User: A tyrosine on one helix marks this site on Tetratricopeptide repeat protein 28, from Pleocyemata, and the binder is a nanobody. Here are both chains, numbered sequentially rather than by an antibody scheme.

Target, possibly a single domain: MSSLRAISVAAVTPSRTGAADAVSYMQQDLAVAKSLGDIAGECRAHGNLGSAYFSKGNYKEALTSHRYQLVLAMKCKDTQAAASALTSLGKWTQ

Starting nanobody: QVQLVESGGGLVQVGGSLRLSCVVSGSIDSVDPMGWYRQAPGKRREMVADIILNDVSEYAGSVKGRFTISRDNAKKTSYLQMNNVKPEDTGVYYCRLVESSAYWGQGTQVTVSS

How do they meet?

Advisor: Every structure and outcome here is computed, not measured. The tyrosine is the target's Y68, and the nanobody's CDR2 lies against it. CDR1 reaches target V71 and K75, while CDR3 meets target K34, I39 and E42. All mutations are in the nanobody, and each variant is compared with the working design, the best so far.

User: Take P33I/S100T. In CDR1, P33 rests on target V71, while S100 in CDR3 has no steady contact. What happens?

Advisor: Predicted binding is stronger, and this becomes the working design. I33 spans target Y68, V71 and L72, and T100 grazes target I39, though the nanobody's D50 loses its salt bridge to target K34. Fuller coverage of the hydrophobic patch is the likely gain, but neither mutation is isolated.

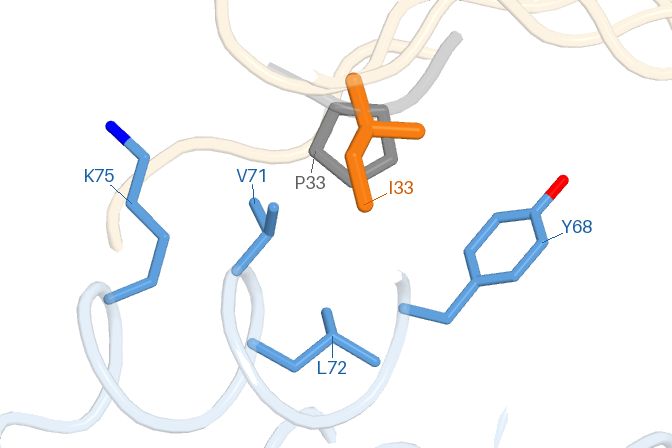
P33I beside target Y68, V71, L72 and K75, with the old side chain gray, the new one orange and target residues blue. Each close-up shows one of several predicted models, with close polar atoms joined by dashes; only those that persist from model to model count as bonds in the text.

User: What about I33R/T100I, replacing the residue on that patch and the one grazing target I39?

Advisor: It is predicted to bind far worse, with no reliable pose. Burying a charged arginine among hydrophobic side chains is probably costly, although T100I may contribute.

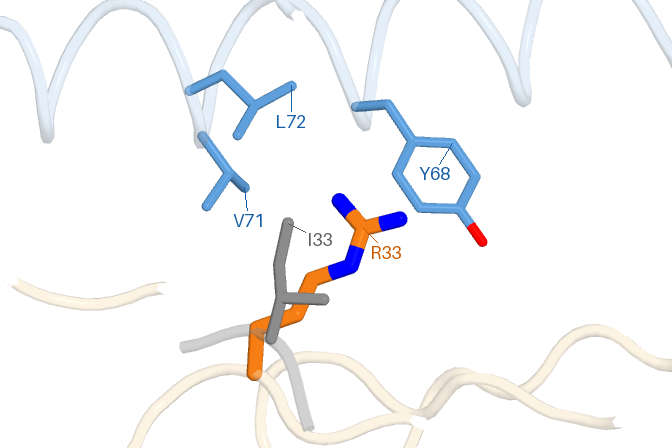
I33R laid onto the earlier pose, with target Y68, V71 and L72.

User: D32 in CDR1 forms a salt bridge with target K75, and S101 in CDR3 brushes target I39. How does D32S/S101A fare?

Advisor: The modelled interaction gets weaker. S32 hardly reaches target K75, while A101 still brushes I39, so the lost charge pair is the likelier cause.

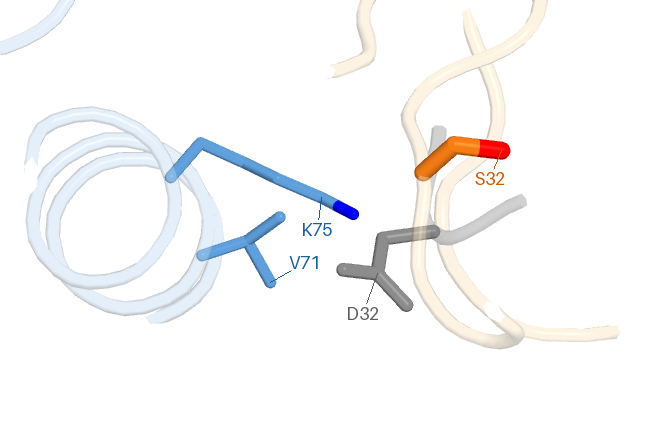
D32S near target V71 and K75.

User: In CDR2, D50 lies against target Y68 and hydrogen-bonds to it, and I52 sits on target R67 and Y68. And with D50I/I52W?

Advisor: The calculation strongly disfavors it and finds no dependable pose. Isoleucine cannot supply the aspartate's side-chain hydrogen bond, and tryptophan may crowd the helix. Either could be responsible.

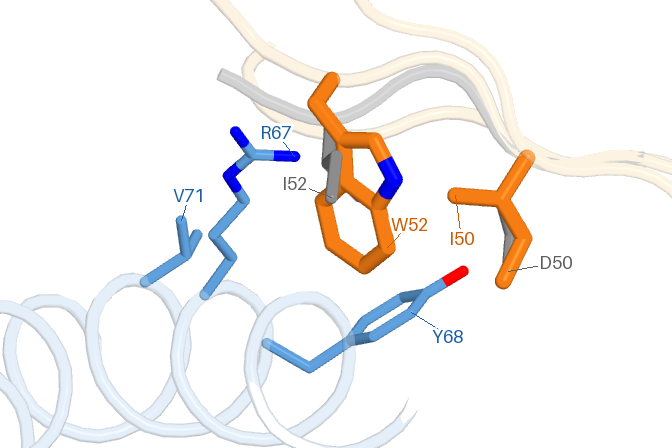
D50I/I52W laid onto the earlier pose, with target R67, Y68 and V71.

User: By now V31 in CDR1 has no steady contact, and L53 in CDR2 leans on target V71. What does V31Q/L53N do?

Advisor: It is predicted to bind better and becomes the working design. Q31 skims target V71 and K75, N53 makes no lasting contact, and the nanobody's I52 shifts from target R67 to V71. Polar side chains may suit these rim positions, or CDR2 may settle better.

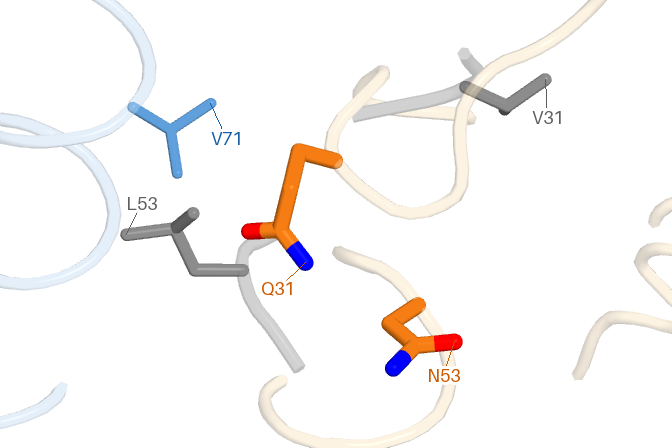
V31Q/L53N near target V71, with the old binder laid onto the new pose.

User: A102 in CDR3 only just touches target I39. What comes of A102S?

Advisor: Predicted binding is much stronger, so the mutation is carried forward. S102 lightly touches the target's loop residues around G37 as well as I39, and the nanobody's framework residues R44 and M47 now press on target S35 and K34. The serine's own contacts hardly explain so large a gain; a small shift in how the nanobody sits might.

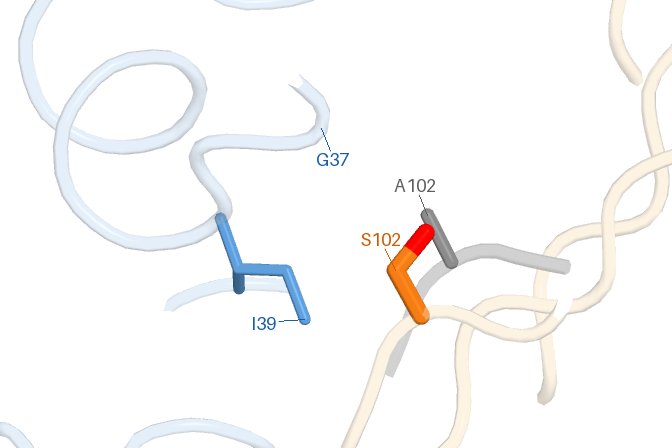
A102S beside target G37 and I39.

User: Consider I33L/I51V. I33 covers target Y68, V71 and L72, and I51 in CDR2 grazes Y68.

Advisor: The calculation disfavors this variant. L33 keeps target Y68 but lets go of V71 and L72, while V51 grazes Y68 as before. That suggests shape matters at position 33, beyond being hydrophobic.

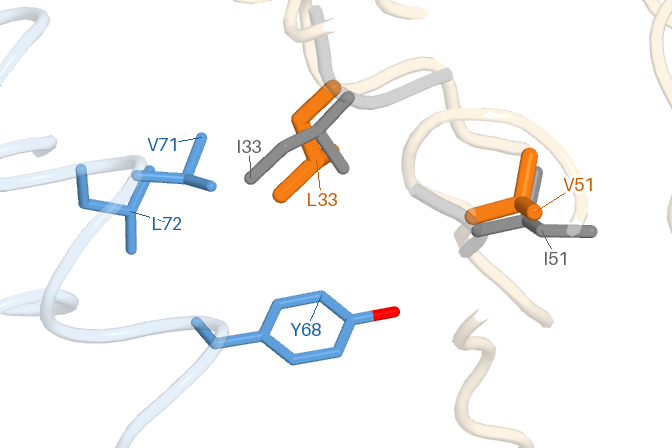
I33L/I51V with target Y68, V71 and L72.

User: I33Y/I52Y changes that same residue along with I52, now on target Y68 and V71. How do aromatic rings do?

Advisor: Predicted binding is weaker. Y33 rests on target V71 and L72, and Y52 on V71, but both come off Y68. The nanobody's D50 also loses its packing and hydrogen bonds there, so the rings probably disrupt the fit around the target's tyrosine.

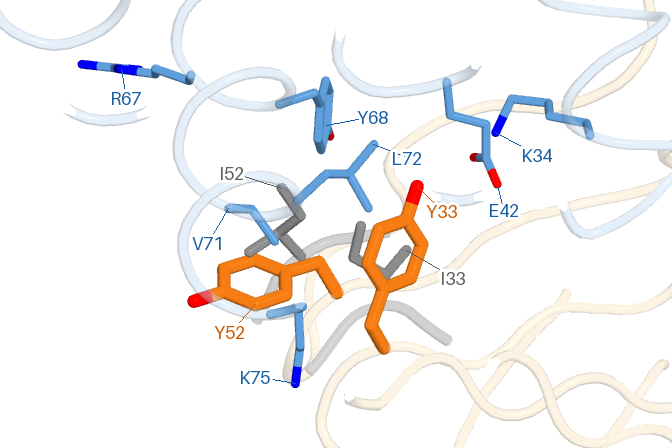
I33Y/I52Y with nearby target residues, including Y68, V71 and L72.

User: And I52Y/R96K? I52 sits on target Y68 and V71, and R96 in CDR3 forms a salt bridge with target E42.

Advisor: The modelled interaction gets far weaker, and no convincing pose emerges. Lysine keeps the charge but lacks arginine's reach and broad hydrogen-bonding group. Since the previous variant holds a pose with I52Y, R96K is suspect, though not isolated.

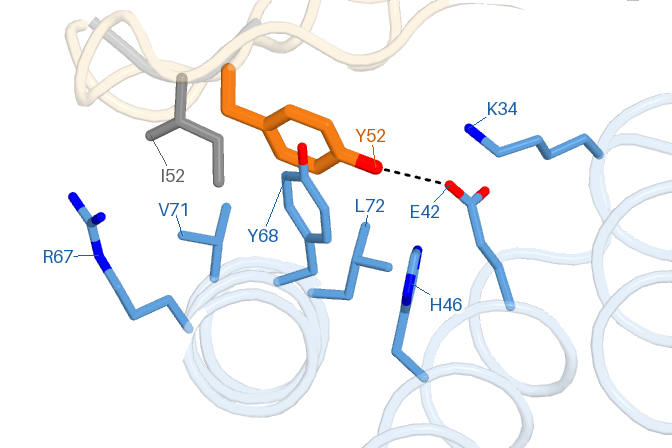
I52Y with surrounding target residues, including R67, Y68 and V71.

User: V56 in CDR2 contacts target T64, R67 and Y68, with a backbone hydrogen bond to Y68. Does V56I change anything?

Advisor: Predicted binding is about the same, so V56 stays. I56 covers the same residues without the hydrogen bond, and its extra carbon apparently brings no net benefit.

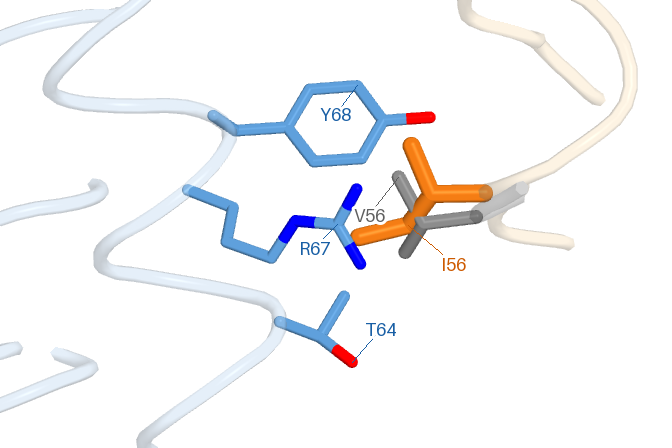
V56I against target T64, R67 and Y68.

User: In CDR3, T100 brushes target I39 and K75, and S102 brushes target G37 and I39. What about T100S/S102K?

Advisor: This variant is predicted to bind worse. S100 still skims I39, but K102 has no steady contact, and a new salt bridge from the nanobody's E99 to target K75 does not compensate. Position 102 may need a small side chain, though T100S could share the blame.

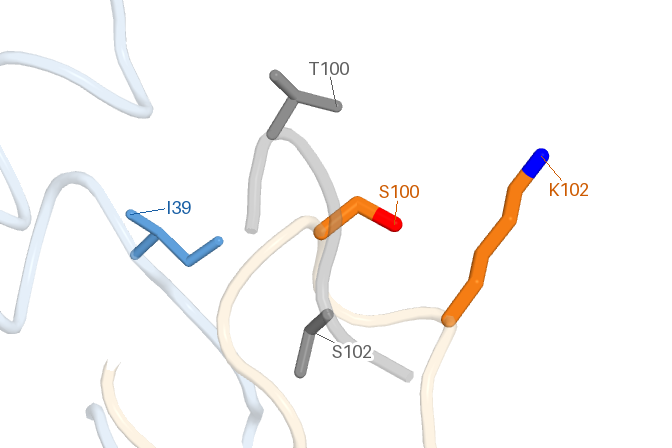
T100S/S102K near target I39, with the old binder laid onto the new pose.

User: Q31 lightly touches target V71 and K75. How does Q31D compare?

Advisor: The calculation rates it about equal, and Q31 remains. D31 forms a salt bridge with target K75, but the nanobody's D32 already pairs with that lysine, so another acid may add little.

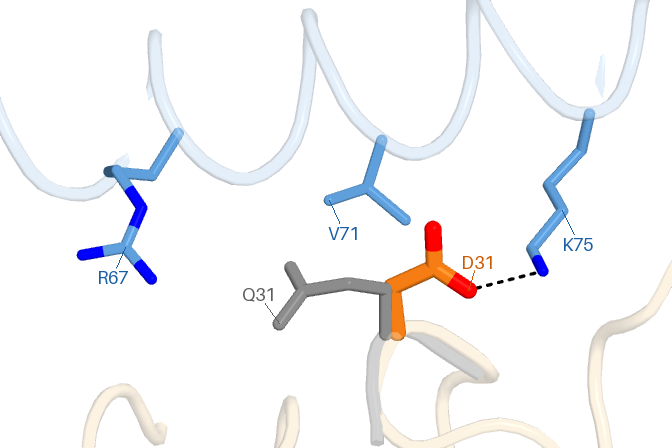
Q31D near target R67, V71 and K75.

User: Now I52M/E58W. I52 lies on target Y68 and V71, while E58 in CDR2 touches Y68 and forms a salt bridge with target K34.

Advisor: Predicted binding is weaker. M52 adds target R67, and W58 spreads over target L30, H46, L49, T64 and Y68. The salt bridge from position 58 disappears, and the nanobody's D50 ends up near the like-charged target E42. These contacts do not single out a cause.

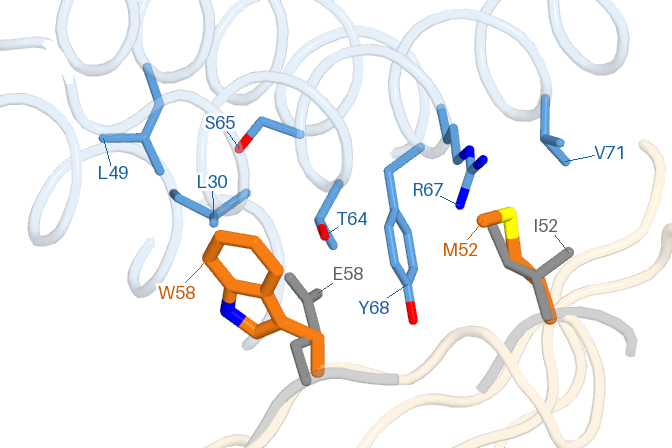
I52M/E58W with target residues including L30, L49, T64, R67, Y68 and V71.

User: V98 in CDR3 rests on target I39. What happens with V98W?

Advisor: It is disfavored by the calculation. W98 reaches target I39, L72 and K75 and hydrogen-bonds to E42, but the nanobody's I33 loses target L72. The large ring seems to intrude on a patch that is already well filled.

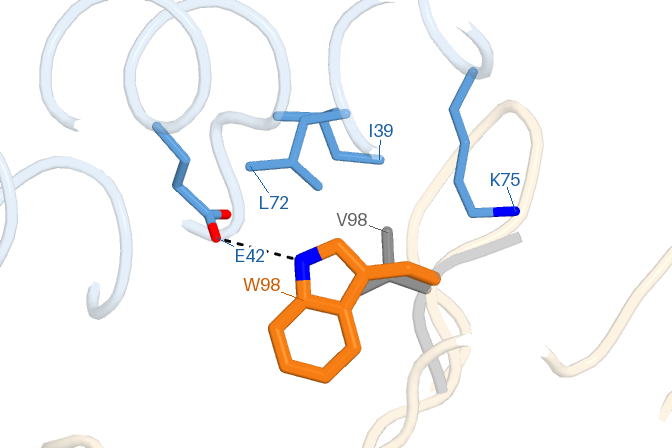
V98W among target I39, E42, L72 and K75.

User: How about I33T/S57R? I33 covers target Y68, V71 and L72, and S57 in CDR2 skims target T64 and Y68.

Advisor: It is predicted to bind much worse. T33 only brushes the patch, R57 remains marginal, and the nanobody's D50 loses a hydrogen bond to target Y68. Threonine branches like isoleucine but is probably too small and polar here; the arginine may also cost something.

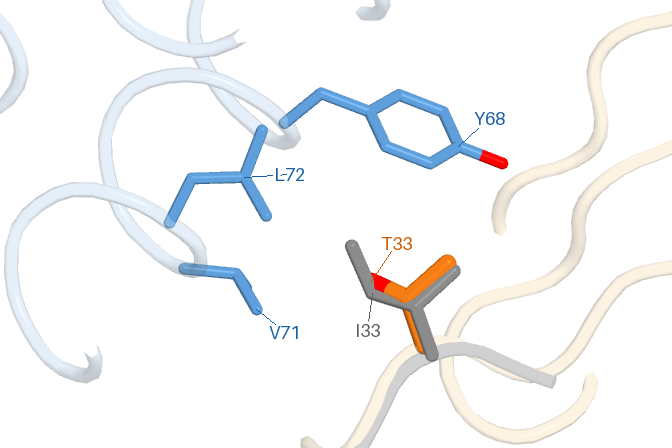
I33T beside target Y68, V71 and L72.

User: Q31S/E58Q alters the residue skimming target V71 and K75 and the one paired with target K34 beside Y68. What is the result?

Advisor: The modelled interaction is essentially unchanged, so the working design stands. S31 hydrogen-bonds to target K75, and Q58 lies on target T64 and Y68 without the salt bridge. Both positions appear tolerant.

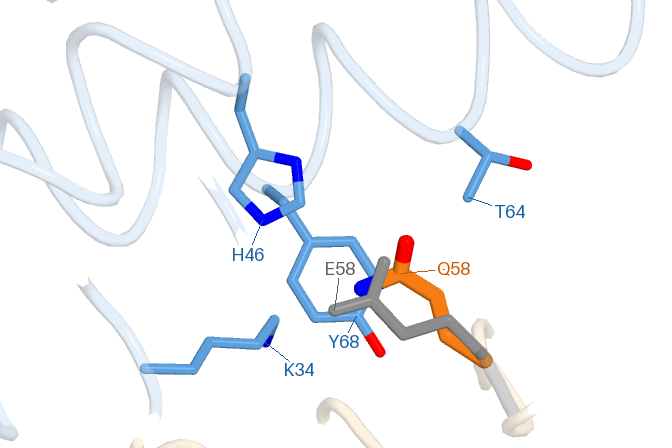
E58Q with target K34, H46, T64 and Y68.

User: And E58S alone, at that contact with target K34 and Y68?

Advisor: Predicted binding again holds level, and E58 stays. S58 still touches Y68. The salt bridge looks dispensable, perhaps because the nanobody's D50 also pairs with target K34 in the working design.

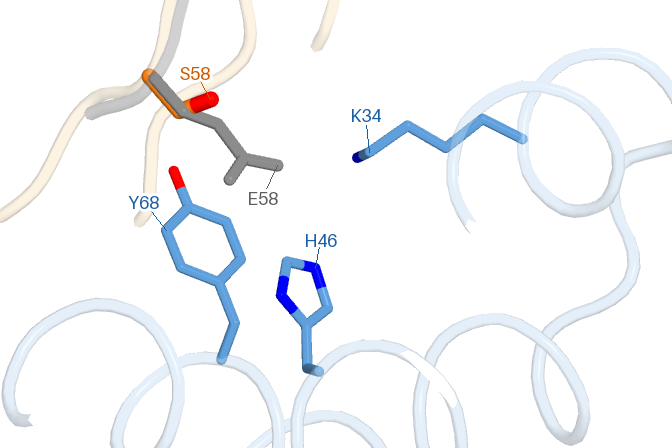
E58S near target K34, H46 and Y68.

User: What if E58Y puts a ring against target K34 and Y68 instead?

Advisor: It is predicted to bind about equally well and is not adopted. Y58 contacts target L30, K34 and Y68, while the nanobody's D50 comes close to target E42. Added packing may offset less favorable charges, or the position may simply matter little.

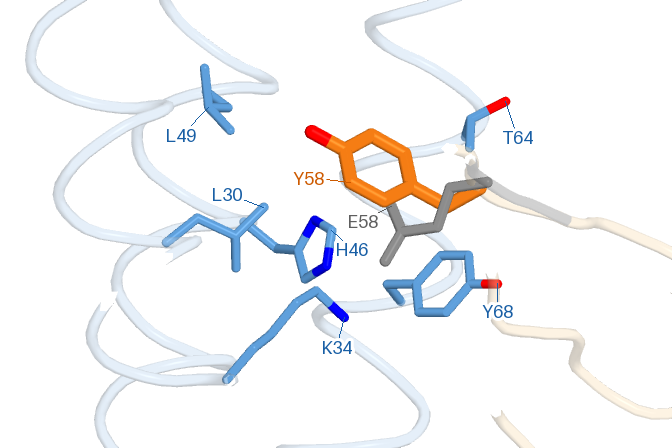
E58Y with target L30, K34, H46, L49, T64 and Y68.

User: D50 pairs with target K34 and both touches and hydrogen-bonds to target Y68, while S57 grazes target T64 and Y68. How does D50S/S57Q fare?

Advisor: Predicted binding is far weaker, with no trustworthy pose. Serine is short and uncharged, so it probably cannot link target K34 and Y68. Both variants that replace D50 lose the pose, although each carries another mutation.

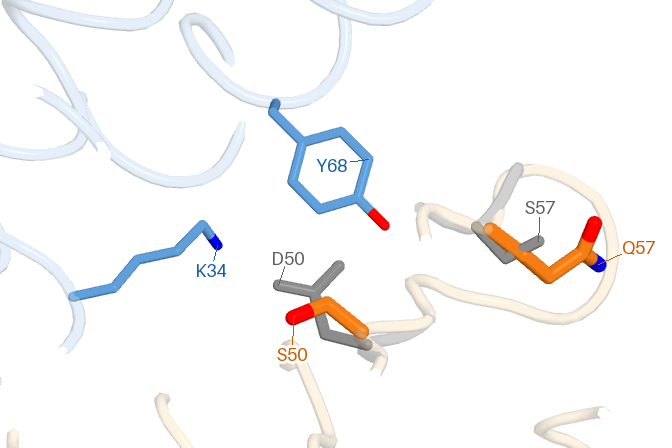
D50S/S57Q laid onto the earlier pose, with target K34 and Y68.

User: Which design comes out best overall?

Advisor: The one carrying V31Q/P33I/L53N/S100T/A102S. It is predicted to bind far better than the starting nanobody, and its modelled interface is confident.

Its sequence: QVQLVESGGGLVQVGGSLRLSCVVSGSIDSQDIMGWYRQAPGKRREMVADIINNDVSEYAGSVKGRFTISRDNAKKTSYLQMNNVKPEDTGVYYCRLVETSSYWGQGTQVTVSS

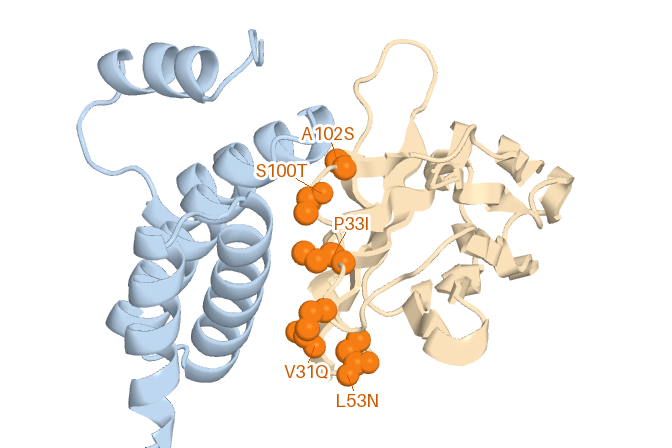
The whole final complex, with the target pale blue, the binder pale orange and side chains that differ from the start as orange spheres.

User: What does this target want from a binder?

Advisor: The predictions favor compact hydrophobic side chains around target Y68: the nanobody's I33 across Y68, V71 and L72, I52 on Y68 and V71, and valine or isoleucine at 56. Nearby, V98 covers target I39. They also favor keeping the charge pairs of nanobody D50 with target K34, D32 with K75, and R96 with E42, with D50 hydrogen-bonding to Y68 too. Much of this is inferred from paired mutations.

At the nanobody's position 102, serine is clearly favored, and its framework residues Y37, R44 and M47 then lie against target K34 and S35. Its positions 31 and 58 accept varied side chains.

The calculations argue against replacing the nanobody's I33 or D50, and against bulky rings at its positions 52 and 98. Extra contacts or salt bridges do not by themselves improve predicted binding, especially when they disturb the fit around the target's Y68 and L72.